Substitutions in a minibinder against a Vibrio DUF4157 protein

The target was a DUF4157 domain-containing protein from Vibrio, possibly a single domain of it: MALKTLIVTALVCASFSSFAQTTLTFLDSHRAAAQLSRNDDFMQRLSQFDMESRMKTIDHVIKPEFKRFIRHNTLDWTEQDRAYVNQAYAELKQELDKYPLDLPHSINMILTTGAEEGTAAYTRGKAIILQRDKLVLGNELKRIMAHEIFHIYTRHNLAKKDELYQSIGFDYVGEIEFPDDLEDRKITNPDAPLNDYAILVEYNQQPVWAMPILYSVSEKYDLDKGGEFFNYLLFKFLIVADKEGNWTYDDDHPLIVDRSELNGFLEQVGYNTNYIIHPEEILADNFALLILNTQPVNSPEVIAKMKRILMN

The starting design was a 71-residue minibinder: FIFLGRVKIKLSKNKKTAKVFFSKPGKDETLPKKFEGENFDKETFKKLFKDLLDENPNAPFFSTVFEEFDE

Folding the sequences together gives this model.
């Protein structure tokens, strides 16, 4: 009786400690290049515009060329660079440990020039990609890391991903083929490379399911305009419908609308961030607010729902 | 992707003014955009937030909305 009770108690403690013990692994430029070259969900879904605009060319790009471009932008970590990240993570870990987060044992840290992703920080698989200019930002580095850790969390726990998405009104509909006429202009976000969730909203006083999509205003990069790929970004909603268990739309006449034409969107996702291009990004920003104990927030109910889900 | 731009909204303590900042991390904040009103309550803020999004439908939003009270 007593020995069995002690064993059960010990196993529970060990399990909880395991969830709280995620470490950072700093990849050198060579190992970083190998990881960023993998054919993950992001790499598999790249459009011509995704590759050409990041490389700032009008020429046709094949995927091996794009992978070489990425590999030329990976960097080695210095001792000082690692120190900035380790300090920020030590502070974040104190807050993360308040939640039983199911995270991988290790998170890979990758340093790049930023040229490969329009100067943005991002995730790929279990890796966080940072640029040197972000390392010296103090509290902003903590915010960026909390945001990126959320993407790793949702990749590691699909059931929790689904609960979190539902808490802001998004339901899983399965991956939807991009409209044929827009396929080459699609903009793929490495943090959210799939188009597989939709939100119930109102369009012209009718209930509809709307899926956020990103694509370029133009088919080709514009050498005269220049700029980064995101200067070409349109954020729209594709209207989809469930037809006997098969979510679809009419590809000959896709209904694509602006967020401003939809009623009920902001009421569901809340008013805590204006970074609203995808439920994954909305939730990542709300997660950063939670972990950093930011107050006041405009929609405390969104944070409260998230906290309950993460604690469960 | 996460970019380093922010939209910040600051309310005065008396809730009669709101300032909207477009800022770049690691640099000085840009010139504030100021609004004046009778009382910036929750509904007035939601309208301001919605109007800012509607005015910028083709620009990606890359920042966390931040609210704090100033003198």

Every structure and binding outcome described here came from prediction, and none from measurement.

Round 1 introduced I2→L in the binder's N-terminal loop, and predicted affinity rose. Both residues made a backbone hydrogen bond with target A121 and lay against A121, I144 and H147, but leucine also reached target Y275. Branching one carbon farther from the backbone apparently suited this pocket. The variant became the working design.

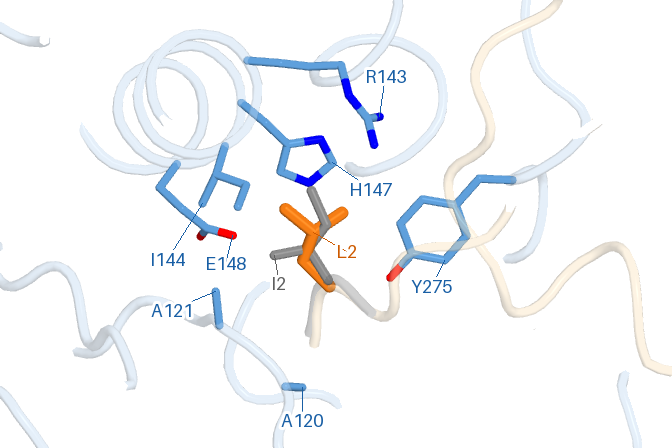
I2→L near target A121, I144, H147 and Y275, with the old side chain gray, the new one orange and target residues blue. Throughout, dashed lines are the polar contacts of just the one model drawn; the discussion ignores those that don't recur across predictions.

In round 2, K46→R + P60→A improved predicted binding. In the binder's first helix, lysine had only rested against target Y271, whereas arginine added hydrogen bonds to N298 and S299 and a salt bridge to E301. In the second helix, alanine kept proline's contact with target F235 and gained packing and a backbone hydrogen bond with I276, plausibly using the amide hydrogen that proline lacks. Either substitution could have helped, and both were kept.

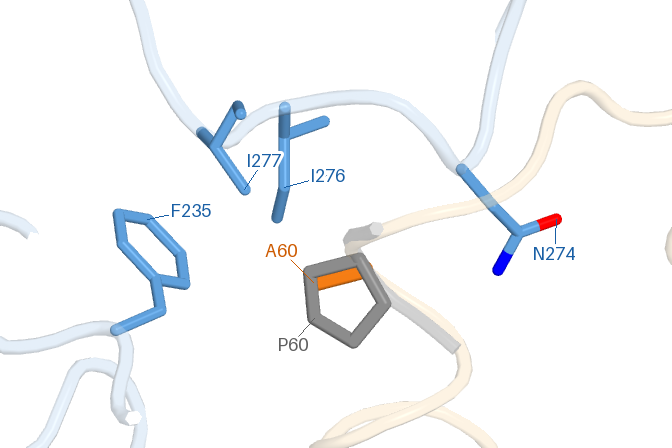
P60→A beside target F235 and I276.

Round 3 tried R46→K + P57→D and gave a poorer predicted binder. Lysine retained target Y271 but lost the bonds to N298, S299 and E301, while binder position 57 had no lasting contact in either form. The lost bonds may have mattered, although an effect of aspartate on the second helix could not be excluded.

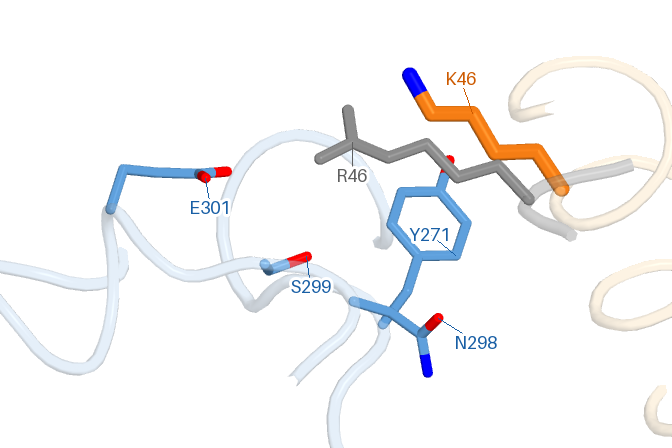
R46→K near target Y271, N298, S299 and E301.

With L2→I + V7→T in round 4, predicted affinity fell. Isoleucine kept its backbone bond but no longer packed against target A121 or Y275, consistent with the earlier preference for leucine. In the binder's first strand, threonine exchanged valine's packing against target N274 for a hydrogen bond. Neither was adopted.

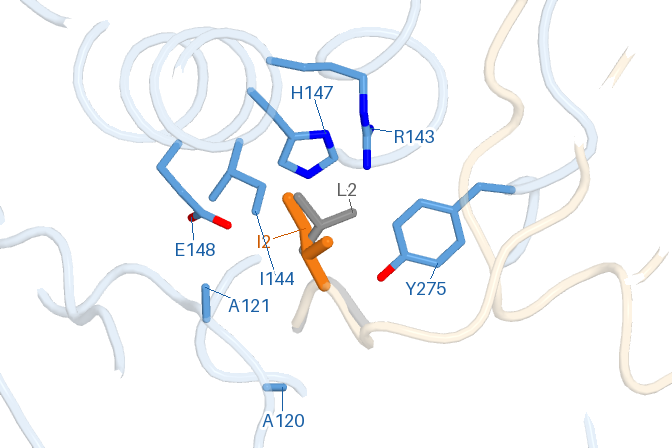
L2→I among target A121, I144, H147 and Y275.

Round 5 combined L2→V + R46→E, and predicted binding was essentially unchanged. Of leucine's four packing partners, valine kept only target H147, and glutamate lost all of arginine's polar bonds. A new salt bridge from binder K50 to target E267 may have compensated, but the contacts did not readily explain this tolerance. The working design kept L2 and R46, though neither appeared indispensable.

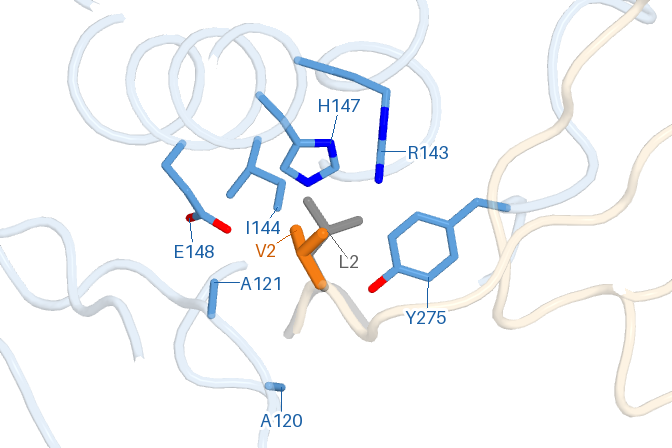
L2→V with target A121, I144, H147 and Y275.

In round 6, R6→D + L53→W was predicted to be severely damaging. Binder R6, in the first strand, had paired with target E140 while lying near R143; aspartate paired with R143 but faced the like charge of E140. In the first helix, tryptophan kept leucine's contact with target I276 and lost L266. Binder A60 and F61 also lost packing, suggesting that the bulky ring disturbed its neighbors, though the charge reversal may have contributed.

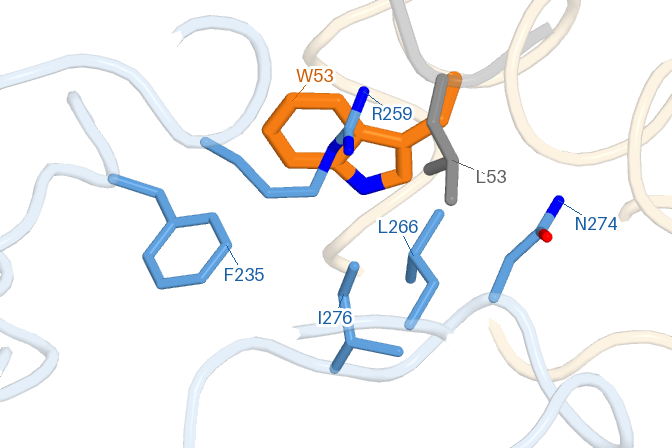
L53→W near target L266 and I276.

The round 7 variant, F1→Q + V7→S + F62→L, was expected to be a far weaker binder. It could not be placed reliably on the target, so its contacts were unknown. Binder F1 had nestled among target N189, P190, F229, L233 and I277, while V7 touched target N274 and F62 bonded to the backbone of target Y275. Putting polar glutamine in the largely nonpolar site of F1 was one plausible cause.

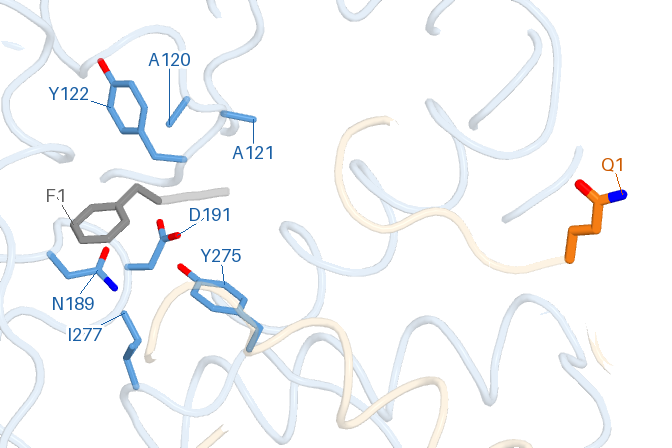
F1→Q, with the variant laid onto the earlier pose, near target N189, D191, Y275 and I277.

Round 8 tested L4→A + R6→K, which was predicted to be tolerated, with no clear gain. Alanine only grazed target K134, where leucine had packed. Lysine preserved the salt bridge to target E140 but gave up packing against R143. Those packing contacts seemed to matter little, and the working design stayed as it was.

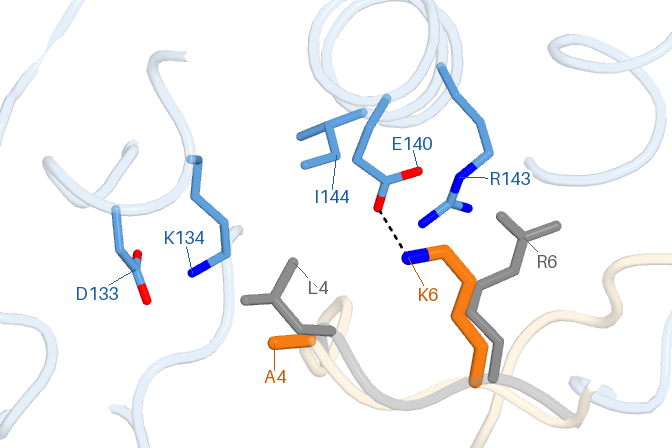
L4→A + R6→K beside target K134, E140 and R143.

After F1→L + V7→I + F62→Q in round 9, predicted affinity fell steeply. Leucine lost all the packing of the phenyl ring, and of the backbone hydrogen bonds to target N189, D191, Y275 and E281, only that to D191 survived. Isoleucine still touched target N274, while glutamine lost the backbone bond to Y275. Hydrophobicity alone seemed insufficient at binder position 1, although that substitution was not isolated.

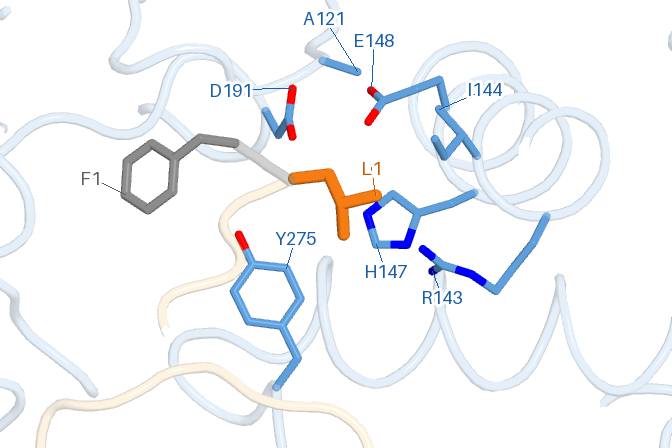
F1→L with target A121, H147, D191 and Y275.

Round 10 brought R46→M + D54→L + F61→V and greatly reduced predicted binding. Methionine kept none of arginine's contacts, and leucine traded a salt bridge with target R259 for packing against L266 and I276. Binder F61, in the second helix, had filled a nonpolar patch of target L214, L233, F235 and I277, whereas valine made only a backbone hydrogen bond to N274. The binder shifted on the target, perhaps because three attachments changed together.

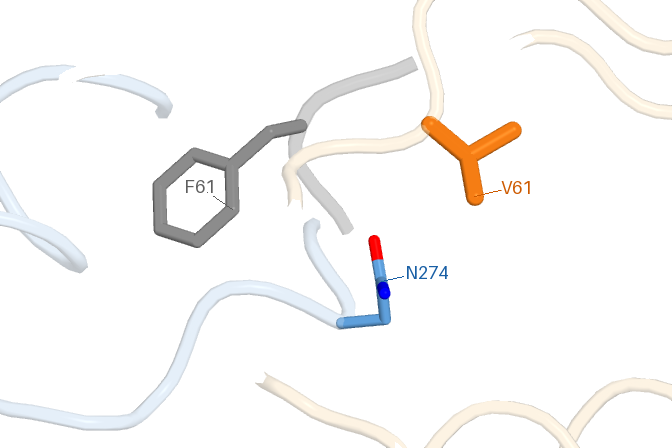
F61→V near target N274, with the old binder laid onto the new pose.

In round 11, P32→L + N58→K produced a better predicted binder. Asparagine in the second helix had merely brushed target L233; the longer lysine lay against F230 and hydrogen-bonded to the backbones of F230 and L233. Binder position 32, in the third strand, made no stable contact before or after. Lysine offered the more visible explanation, but the two were not separated, and both entered the working design.

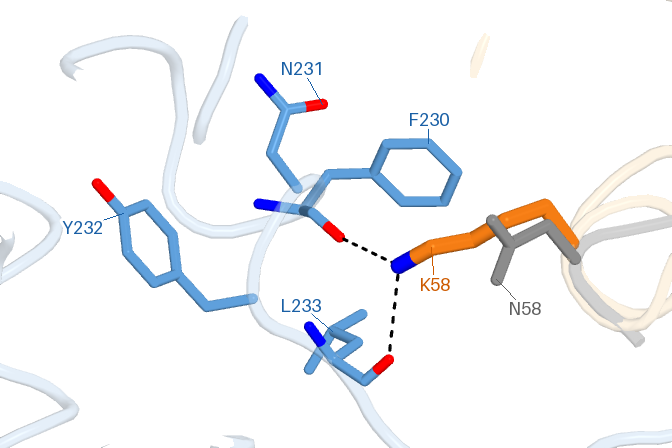
N58→K beside target F230, N231 and L233.

Round 12 paired F1→Y + R46→L, and predicted affinity dropped sharply. Tyrosine preserved the four backbone hydrogen bonds but lost contact with target I187, L233 and I277, as though its hydroxyl fitted poorly among these aliphatic side chains. Leucine stayed against target Y271 without arginine's bonds to N298, S299 and E301. Either loss could have contributed.

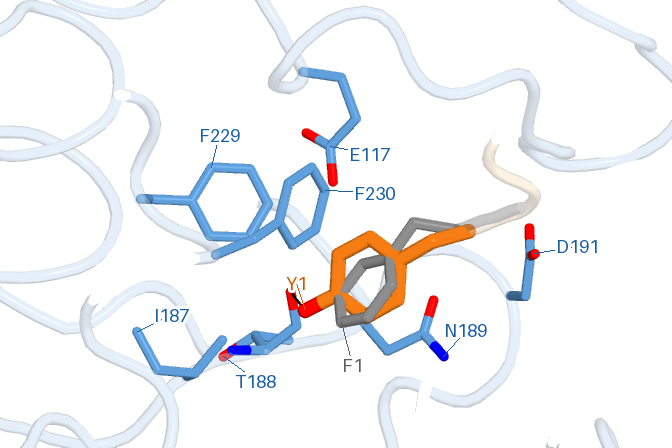
F1→Y among target I187, N189, D191 and F229.

F1→P + T64→N, in round 13, gave a much poorer predicted binder. Proline only skimmed the target, losing the packing and backbone bonds of phenylalanine, probably because its small ring constrained the terminus without filling the site. In the binder's fourth strand, asparagine touched target N274 but lacked threonine's hydrogen bonds to it and its contact with T273.

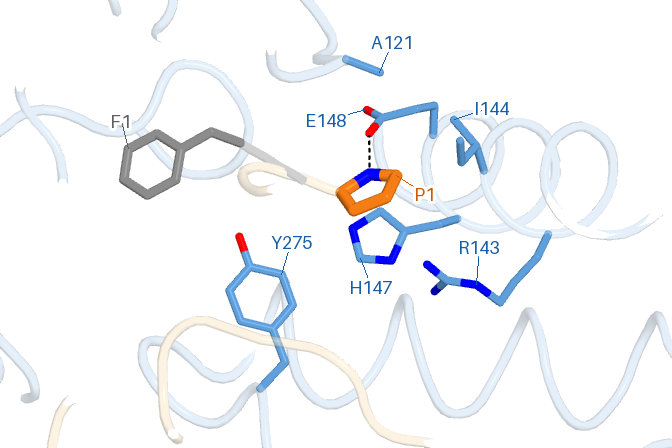
F1→P near target A121, H147 and Y275, with the old binder laid onto the new pose.

Round 14 examined R46→V + F62→V, a pair predicted to be highly damaging. Binder V46 kept only the contact with target Y271. Binder V62 lost the packing against target F230 and the backbone pairing with Y275, bonding to N274 instead. Valine's branching near the backbone may have altered this loop, but its effect was confounded with the removal of arginine.

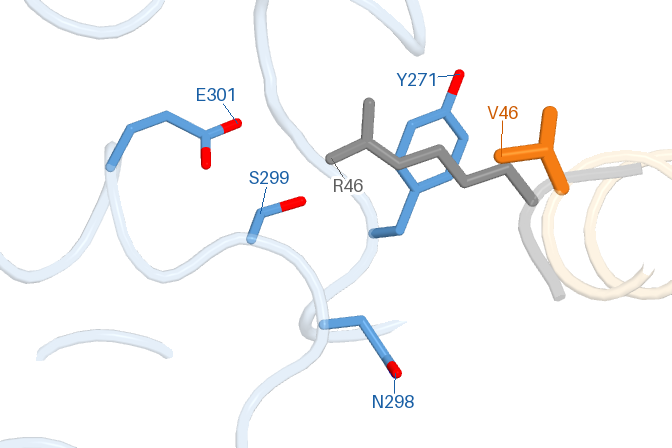
R46→V with target Y271, N298, S299 and E301.

In round 15, V7→F + F45→L reduced predicted binding. The larger residue at binder position 7 lost valine's contact with target N274 and found no steady replacement. In the first helix, leucine scarcely reached target N298, against which phenylalanine had rested. Side-chain size may have mattered at either site, and both substitutions were set aside.

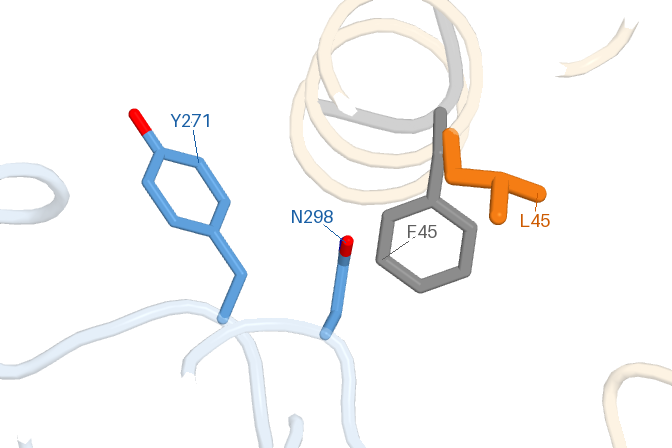
F45→L beside target Y271 and N298.

The round 16 design carried L2→N + F3→E and was expected to bind more weakly. Asparagine gained a hydrogen bond to target E148 but lost I144 and Y275. Glutamate left the site of the phenyl ring, on target A120, F229 and F230, for a salt bridge with R143 near the like-charged E140, and binder L4 moved onto target F230. The new polar bonds apparently did not repay the disrupted packing.

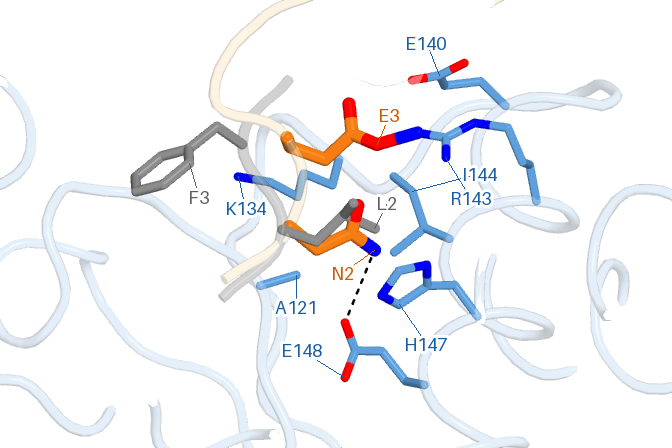
L2→N + F3→E among target E140, R143, I144, H147 and E148.

Round 17 introduced G5→S + F40→I + A59→L, which was predicted to be advantageous. Binder loop positions 5 and 40 had no persistent target contact in either form, and position 59 in the second helix still only grazed target N274. Binder D54 gained contact with target S260, while binder F1 and L2 lost some packing. The contacts did not account for the improvement. All three substitutions were kept.

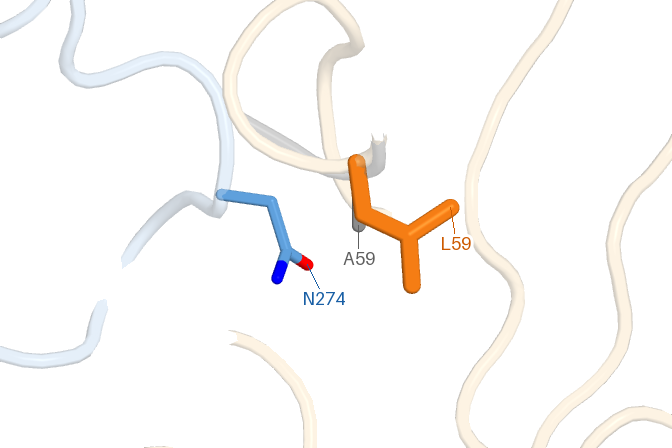
A59→L near target N274.

The best design thus carried I2→L + G5→S + P32→L + F40→I + K46→R + N58→K + A59→L + P60→A. It was a far better predicted binder than the starting design, with a confidently modelled interface.

Its sequence was: FLFLSRVKIKLSKNKKTAKVFFSKPGKDETLLKKFEGENIDKETFRKLFKDLLDENPKLAFFSTVFEEFDE

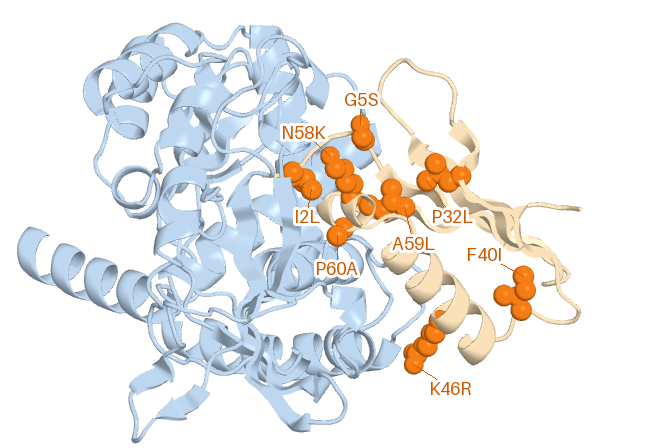
The final complex, with the target pale blue, the binder pale orange and side chains that differ from the start as orange spheres.

The predictions favored, above all, phenylalanine at binder position 1, with its ring against target F229, L233 and I277 and its backbone bonded to N189, D191, Y275 and E281. Every variant that replaced it fared far worse, although each carried other substitutions. Beside it they favored leucine over isoleucine at position 2, the only preference tested alone, and retention of binder F3 against target F230.

Elsewhere, the favored designs covered the target surface around L266, I276 and F235 with nonpolar binder F49, L53, A60 and F61, and paired the backbones of binder A60 and F62 with target I276 and Y275. They kept compact V7 and hydrogen-bonding T64 beside target N274. They also placed binder R46 by target S299 and E301, binder D54 by target R259, and binder K58 by the target backbone near N231, though one variant tolerated the loss of R46. Binder position 4 accepted alanine, and position 6 either basic residue. The predictions disfavored combinations that made the first three residues polar, put large rings at positions 7 or 53, or replaced F61 or F62 with smaller side chains.